# Minibinder swaps against a helix-turn-helix transcriptional regulator

## The target and its site

The target is a helix-turn-helix transcriptional regulator from Actinomycetota, and the chain used here may be one domain of it. Proteins of this family typically bind DNA through the motif that names them.

Target sequence: MNTRVVYEVRRGGDMGAAVAAARRDRGLTQAELAEQLGIDRGYLAAIETGRTNRLIEHLLRALRRLGADVTVTWPAAPSAGASRVDR

The site is mostly helical. Met15, Val19, Leu37, Tyr43, Leu44, Ile47, Leu55, Ile56, Leu59 and Leu63 give it a greasy surface. Arg54 and His58 add a polar edge, and the loop residues Gly38, Ile39, Asp40 and Asn53 lie beside it.

The binder is a 90-residue minibinder. Its helices 1 and 2 supply most of the contacts, and helix 4 adds a few near target Leu37 to Ile39.

Starting design: MKELKIDVDKVKTPEDFDEYLEEFAKILLETAKENKANALAMLFVGGQFALKIEEEGDPEKIKKRAEEFAEAYDLLREGDYEGAKRVAKR

Here is the predicted structure of the unmutated complex.
Amino acid sequence: MNTRVVYEVRRGGDMGAAVAAARRDRGLTQAELAEQLGIDRGYLAAIETGRTNRLIEHLLRALRRLGADVTVTWPAAPSAGASRVDR
Amino acid sequence: MKELKIDVDKVKTPEDFDEYLEEFAKILLETAKENKANALAMLFVGGQFALKIEEEGDPEKIKKRAEEFAEAYDLLREGDYEGAKRVAKR
């Protein structure tokens, strides 16, 4: 069963929390994720600790003005053995 | 992808730069309609500059960051996402 995690983003800091959760679900370190995304590791670390930035705030404001809801979704960590089937 | 004209000589404070970030955000949203990879690159590149400039107190360093942002933006327009990301990492 593939369950999706859904995380609502209302403020820029919510984006960072979602990124951290998704990264941990994938078993990735910050360094590994930053390399995959082609971004600075320090920037990723700042985002994950809840720091927002003016670009994200402009984006969220524009989307809300248009009536959009912003969510981040990802597949939950796959069931890879006994841990998901415990009873 | 739309041109973004930045007068770097006028960028001395984070507030001076914010006006360009707002326009950049609008361009990002339009770009995302047809080119998600470019929009994602814009998000990561622009976000790094936004953070670096917001915390910088020296007008000369803020100006330098705005110059690098203009360079990175031109690379994004050319589709050189890795080049733009390298500029943002400076």

All structures and binding effects described here are computed, not measured. Each variant is compared with the template, the best design so far, and replaces it only if it is predicted to bind better.

## The greasy seam between helices 1 and 2

The first variant carries Leu28Ile/Ala37Leu/Leu43Phe/Tyr81Pro, and it is predicted to boost binding, so it becomes the template. On helix 1, Leu28 packs on target Leu59, while Ile28 reaches both Leu55 and Leu59. On helix 2, Leu43 only grazes Tyr43, Leu55, Ile56 and Leu59 of the target, whereas Phe43 packs firmly on Ile56 and Leu59. Positions 37 and 81 have no steady target contact before or after. The larger aromatic ring at 43 probably helps fill this nonpolar area, though the four swaps are not separated.

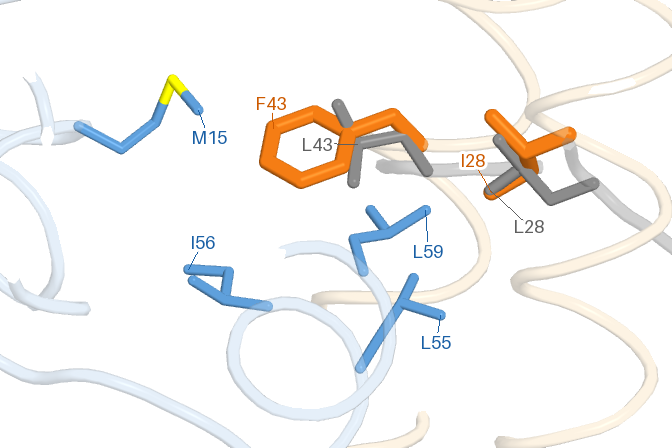
Close-up of Leu43Phe and Leu28Ile near target Met15, Leu55, Ile56 and Leu59, with old side chains gray, new ones orange and target residues blue. These views use one predicted model apiece and draw its polar contacts as dashes; the text goes by what most predictions agree on, which may be fewer bonds.

Phe24Met/Phe44Met/Glu54Asn/Lys85Pro comes next and is predicted to diminish binding; the template stays. Met24 keeps the packing on target Leu55. Met44 extends Phe44's contacts with Leu37 and Ile39 to Val19, Tyr43, Leu44 and Ile47. At 54, a weak touch on Arg54 remains weak. Lys85, on helix 4, hydrogen-bonds to the backbone of target Leu37, and Pro85 loses that bond because its side chain has no polar group to make it. That loss may contribute, but the added contacts at 44 show that more packing need not mean better predicted binding.

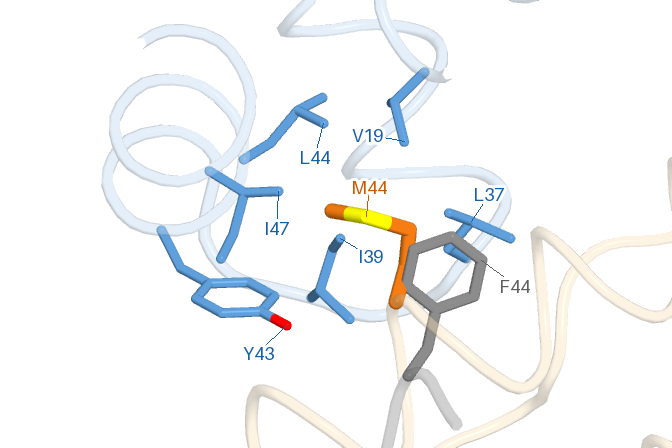
Close-up of Phe44Met with target Val19, Leu37, Ile39, Tyr43, Leu44 and Ile47.

## The middle of helix 2

With Glu22Tyr/Leu29Ile/Gln48Ile/Leu51Trp, the variant is predicted to diminish binding strongly, and the template is kept. No reliable placement emerges, so only the template's contacts can be read. Glu22 packs on target His58 and pairs with Arg61; Leu29 packs on Leu59 and Leu63; Leu51 lies against Tyr43 and Arg51. Gln48 packs on Ile39 and Tyr43 and hydrogen-bonds to the backbone of Asp40. Isoleucine cannot replace that side-chain bond, a plausible part of the loss, but the four swaps cannot be told apart.

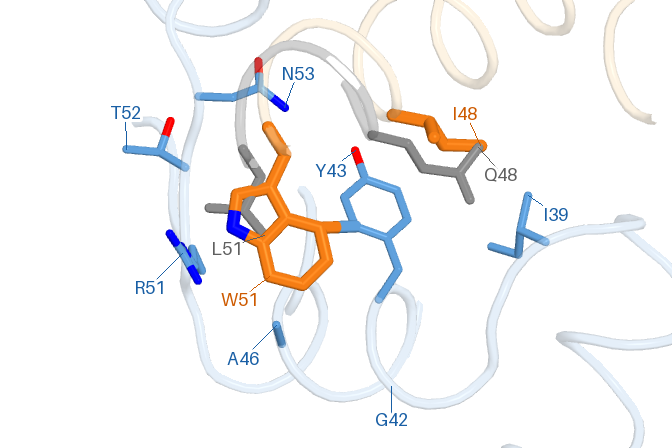
Close-up of Leu51Trp and Gln48Ile around target Ile39, Gly42, Tyr43, Ala46, Arg51, Thr52 and Asn53.

Ala50Tyr is a single swap, one that is predicted to diminish binding by a large margin. The template therefore keeps Ala50, a small residue packed on target Asn53. Tyrosine is far bulkier, and the likely reading is that this close contact has no room for it. The variant has no dependable modelled pose that would show where the ring goes.

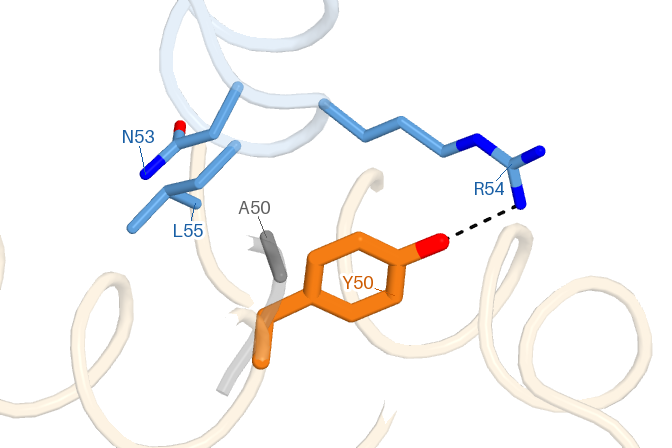
Close-up of Ala50Tyr beside target Asn53, Arg54 and Leu55.

Leu29Lys/Phe44Leu/Ala50His/Lys85Ala spans three helices and is also predicted to diminish binding strongly, leaving the template unchanged. In the template, Leu29 packs on target Leu59 and Leu63, Phe44 on Leu37 and Ile39, and Ala50 on Asn53, while Lys85 bonds to the backbone of Leu37. The variant's placement is too uncertain to compare. Lys29 would put a charge where the template has a nonpolar contact, which may hurt, but the blame cannot be assigned to any one swap.

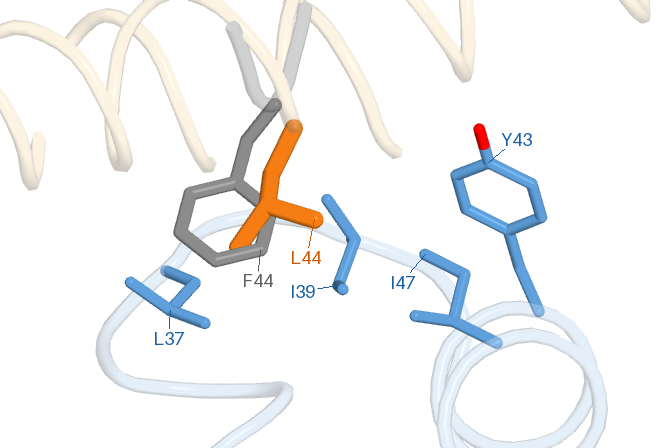
Close-up of Phe44Leu with target Leu37, Ile39, Tyr43 and Ile47.

## Helix 4's outer face and position 44

Glu82Lys reverses a charge on helix 4, and it is predicted to diminish binding. The template stands. Neither side chain has a steady target contact. The one recorded loss is elsewhere, a hydrogen bond from the backbone of binder Asp18 to target His58. The contacts do not explain how a swap at 82 causes the drop.

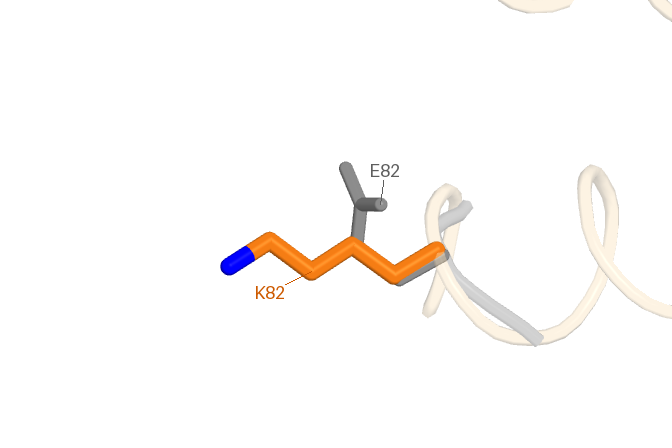
Close-up of Glu82Lys, with no target residue close enough to be drawn.

Leu21Ala/Phe44Asp/Gly47Asp/Leu51Tyr is predicted to diminish binding greatly, so it is set aside. The template's Leu21 packs on target Arg54, Phe44 on Leu37 and Ile39, and Leu51 on Tyr43 and Arg51; Gly47 makes only light contact with Tyr43, Asn53 and Leu55. The new contacts cannot be read with confidence. Asp44 would place a negative charge against nonpolar Leu37 and Ile39, a likely handicap, though three other swaps accompany it.

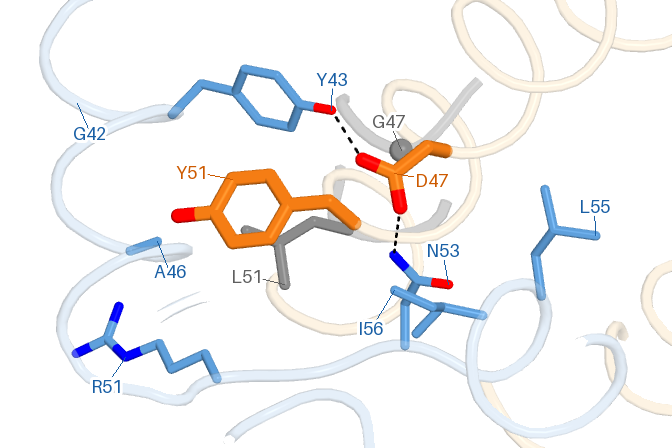
Close-up of Leu51Tyr and Gly47Asp near target Gly42, Tyr43, Ala46, Arg51, Asn53, Leu55 and Ile56.

Phe44Leu, now tested alone, is predicted to boost binding and is carried into the template. Leu44 packs on the same target residues as Phe44, Leu37 and Ile39, and the backbone hydrogen bond from binder Asp18 to His58 disappears. The listed contacts therefore do not account for the gain. They do show that leucine preserves the nonpolar contact, and that the losses in the earlier four-swap variant need not come from this swap.

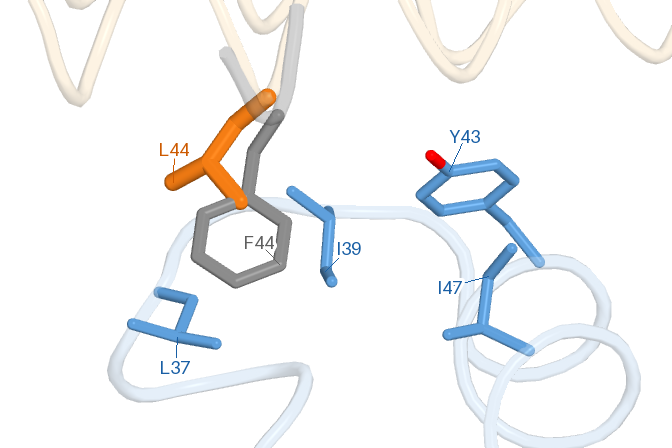
Close-up of Phe44Leu with target Leu37, Ile39, Tyr43 and Ile47.

## The Arg54 and His58 edge

On helix 1, Pro14Gly/Asp18Gln/Glu22Arg/Phe24Lys is predicted to diminish binding severely, and the template is retained. Asp18 forms a salt bridge with target Arg54 and a hydrogen bond to His58. Glu22 packs on His58, Phe24 on Leu55, and Pro14 lightly touches Arg54. The variant's pose is not trustworthy. Together the swaps remove two negative charges and add two positive ones near a basic edge, which plausibly weakens attraction, but their effects remain mixed.

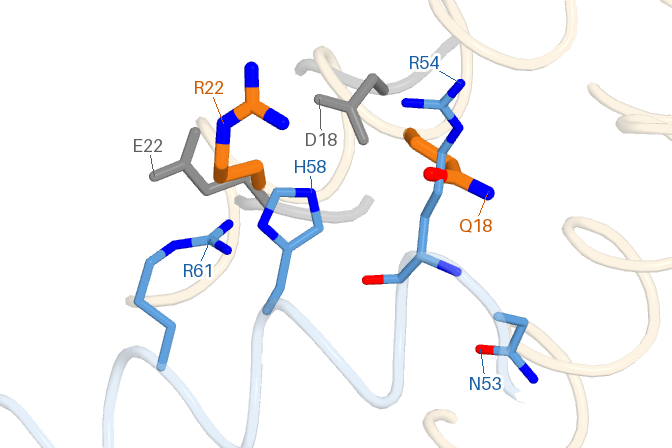
Close-up of Asp18Gln and Glu22Arg near target Asn53, Arg54, His58 and Arg61, with the variant laid onto the earlier design's pose.

Glu54Ala, on helix 2, is predicted to diminish binding, so Glu54 remains. In the template it forms a salt bridge with target Arg54; Ala54 makes no steady contact. Binder Glu15 also loses its salt bridge with Arg54, and Asp18 loses its packing there. As this swap stands alone, the drop belongs to it, and the missing negative charge is the likely cause.

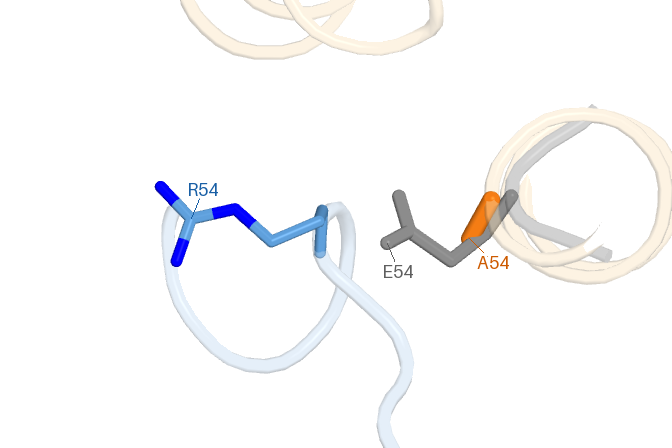
Close-up of Glu54Ala at target Arg54.

Glu22Ser/Leu44Tyr/Glu54Gln/Lys89Gln is predicted to diminish binding by a wide margin, and the template does not change. Ser22 still packs on target His58. Tyr44 trades Leu37 for Tyr43 and hydrogen-bonds to the backbone of Asp40, but Gln48 loses its own bond there. Gln54 replaces the salt bridge with hydrogen bonds to the backbones of Thr52 and Arg54, and Gln89 drops the packing on Ile39. Losing the charge pair at 54 probably matters, though the damage cannot be divided among the swaps.

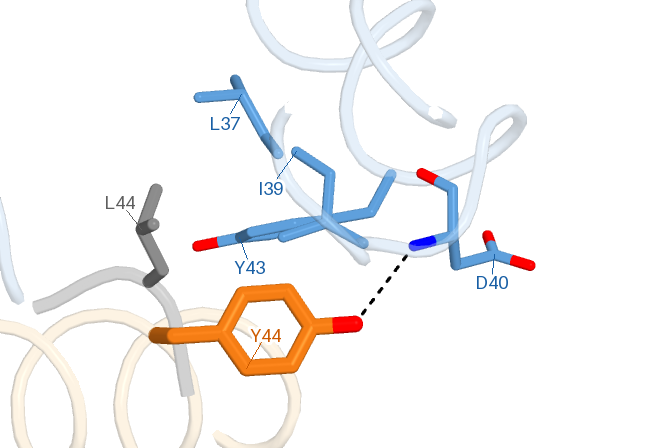
Close-up of Leu44Tyr with target Leu37, Ile39, Asp40 and Tyr43.

## The start of helix 2 and the polar edge

Lys36Pro is predicted to leave binding essentially unchanged, and it is not carried forward. Position 36 has no steady target contact with either residue, which fits the flat result.

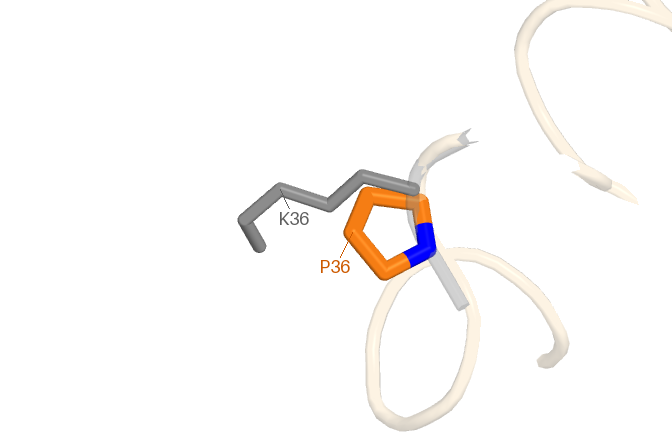
Close-up of Lys36Pro, with no target residue close enough to be drawn.

Asp18Gln/Glu22Tyr/Gly47Ser/Glu54His is predicted to diminish binding heavily; the template holds. Gln18 keeps its packing on target Arg54 and its hydrogen bond to His58 but loses the salt bridge. Tyr22 packs on His58 and Arg61, and Ser47 gains hydrogen bonds with Tyr43 and Asn53. His54 swaps the salt bridge with Arg54 for packing on Thr52, while Glu15 loses its own ionic pair with Arg54. The lost negative charges offer a reasonable explanation, since the new contacts do not compensate, but no single swap is isolated.

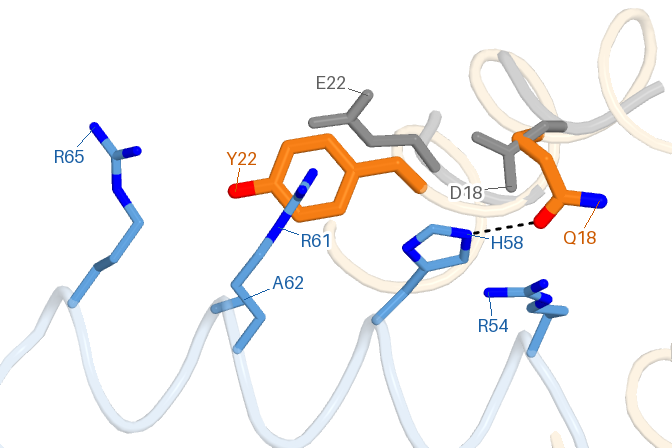
Close-up of Asp18Gln and Glu22Tyr near target Arg54, His58, Arg61, Ala62 and Arg65.

Asp18Glu/Lys36Pro/Leu51Ser/Lys85Ala is predicted to boost binding and becomes the template. Glu18 retains both the salt bridge with target Arg54 and the hydrogen bond to His58, as its matching charge allows. Pro36 just brushes Thr73. Ser51 gives up Leu51's packing on Tyr43 and Arg51 for slight touches on Tyr43 and Asn53, and Ala85 exchanges the bond to Leu37's backbone for packing on Leu37. Elsewhere, binder Phe43 gains Val19 and Ile47, and binder Leu44 gains Val19 but loses Ile39. Which swap drives the gain is unresolved.

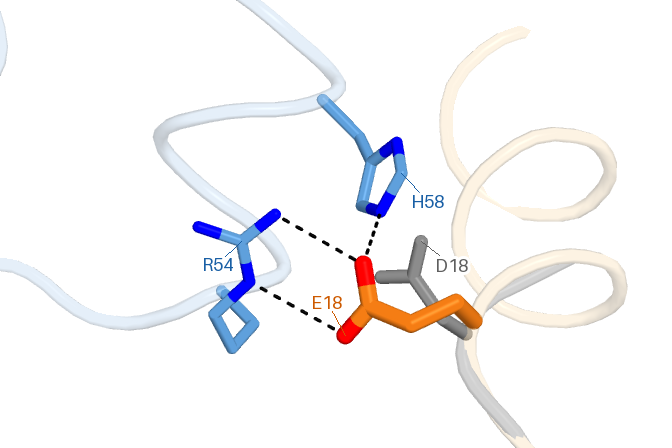
Close-up of Asp18Glu at target Arg54 and His58, with the old binder laid onto the new pose.

## The seam, the loop and helix 4

Ile28Phe is predicted to diminish binding, so Ile28 stays in the template. Phe28 reaches target Met15 and keeps Leu59 but loses Leu55, and neighboring Phe43 loses its packing on Leu59. The bulkier ring probably disturbs packing that the smaller isoleucine allows.

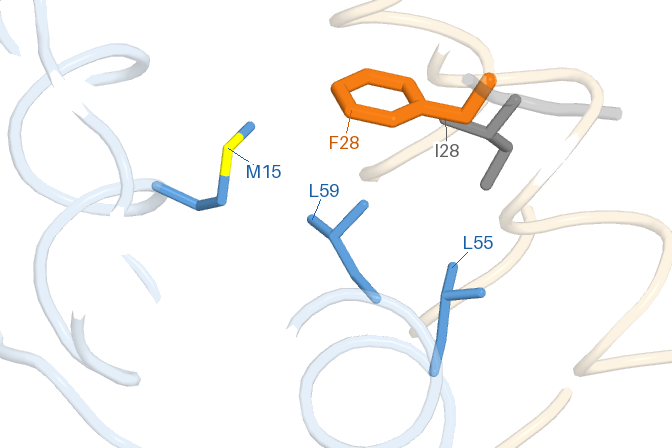
Close-up of Ile28Phe with target Met15, Leu55 and Leu59.

Asn35Asp, in the loop before helix 2, is predicted to have no real effect on binding, and the template keeps asparagine. Neither residue steadily touches the target, consistent with that result.

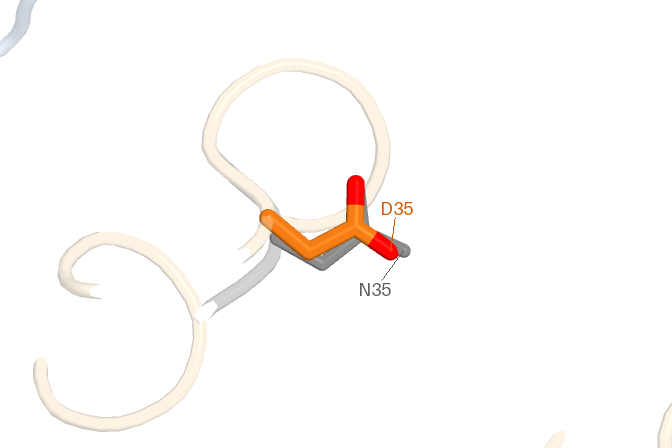
Close-up of Asn35Asp, with no target residue close enough to be drawn.

Glu18Gln/Ala25Ile/Ala41Leu/Gln48Asp is predicted to diminish binding drastically and is not adopted. In the template, Glu18 pairs with target Arg54, Ala25 packs on His58 and Leu59, Ala41 skims Leu37, and Gln48 packs on Ile39 and Tyr43 while bonding to Asp40's backbone. The model cannot place the variant reliably. Asp48 would bring a negative charge close to target Asp40, a possible penalty, but the four effects are inseparable.

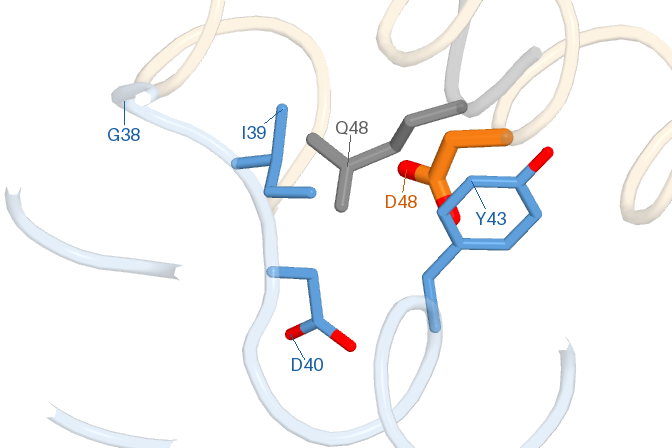
Close-up of Gln48Asp with target Gly38, Ile39, Asp40 and Tyr43.

Ala88Ser, on helix 4, is predicted to leave binding about where it is, so Ala88 remains. Both residues pack on target Gly38, and the small change in size and polarity appears to be tolerated.

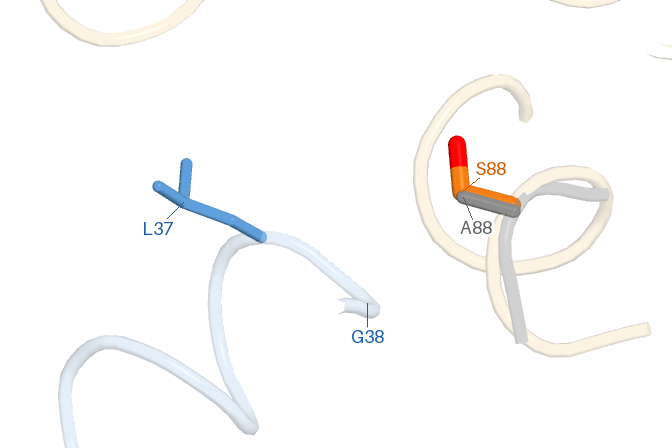
Close-up of Ala88Ser with target Leu37 and Gly38.

The overall best is therefore the template set by Asp18Glu/Lys36Pro/Leu51Ser/Lys85Ala, which also carries the earlier gains. It is predicted to bind far better than the starting design, with a confidently modelled interface.

Final design: MKELKIDVDKVKTPEDFEEYLEEFAKIILETAKENPLNALAMFLVGGQFASKIEEEGDPEKIKKRAEEFAEAYDLLREGDPEGAARVAKR

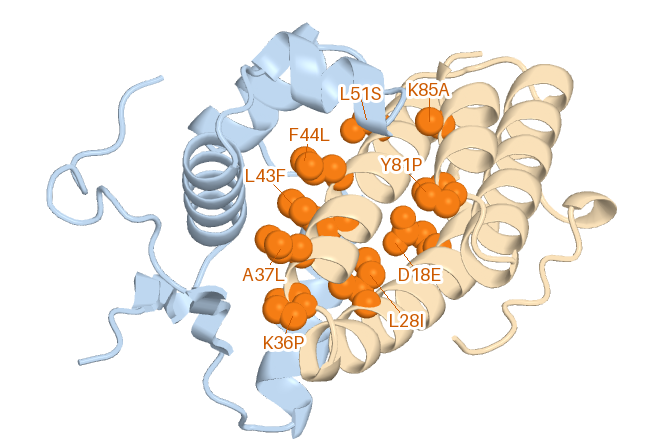
The whole final complex, with the target pale blue, the binder pale orange and side chains that differ from the start shown as orange spheres.

## What this target wants from a binder

The predictions favor a nonpolar seam made by binder Leu21, Phe24, Ala25, Ile28, Leu29, Phe43 and Leu44 against the target's helices. Fit matters as much as greasiness: isoleucine outperforms phenylalanine at 28, and leucine outperforms phenylalanine at 44, each in a single-swap comparison. Phe43 arrives in a favorable group, so its own share is unproven.

Beside the seam, the predictions favor negative charge facing target Arg54. Glu54Ala alone is unfavorable, and every other replacement at 54 sits in a weaker variant. At 18, glutamic acid appears in a favorable group and glutamine only in poor ones, which suggests an acidic side chain but does not isolate it.

Position 50 calls for something small, as tyrosine there is strongly unfavorable by itself. Gln48 is worth keeping for its reach to Asp40's backbone, although its replacements are tested only in groups. Lys85 is not essential, since a favorable variant lacks it. Swaps at 35, 36 and 88 have little predicted effect alone, but Glu82Lys warns that a residue away from the interface can still matter.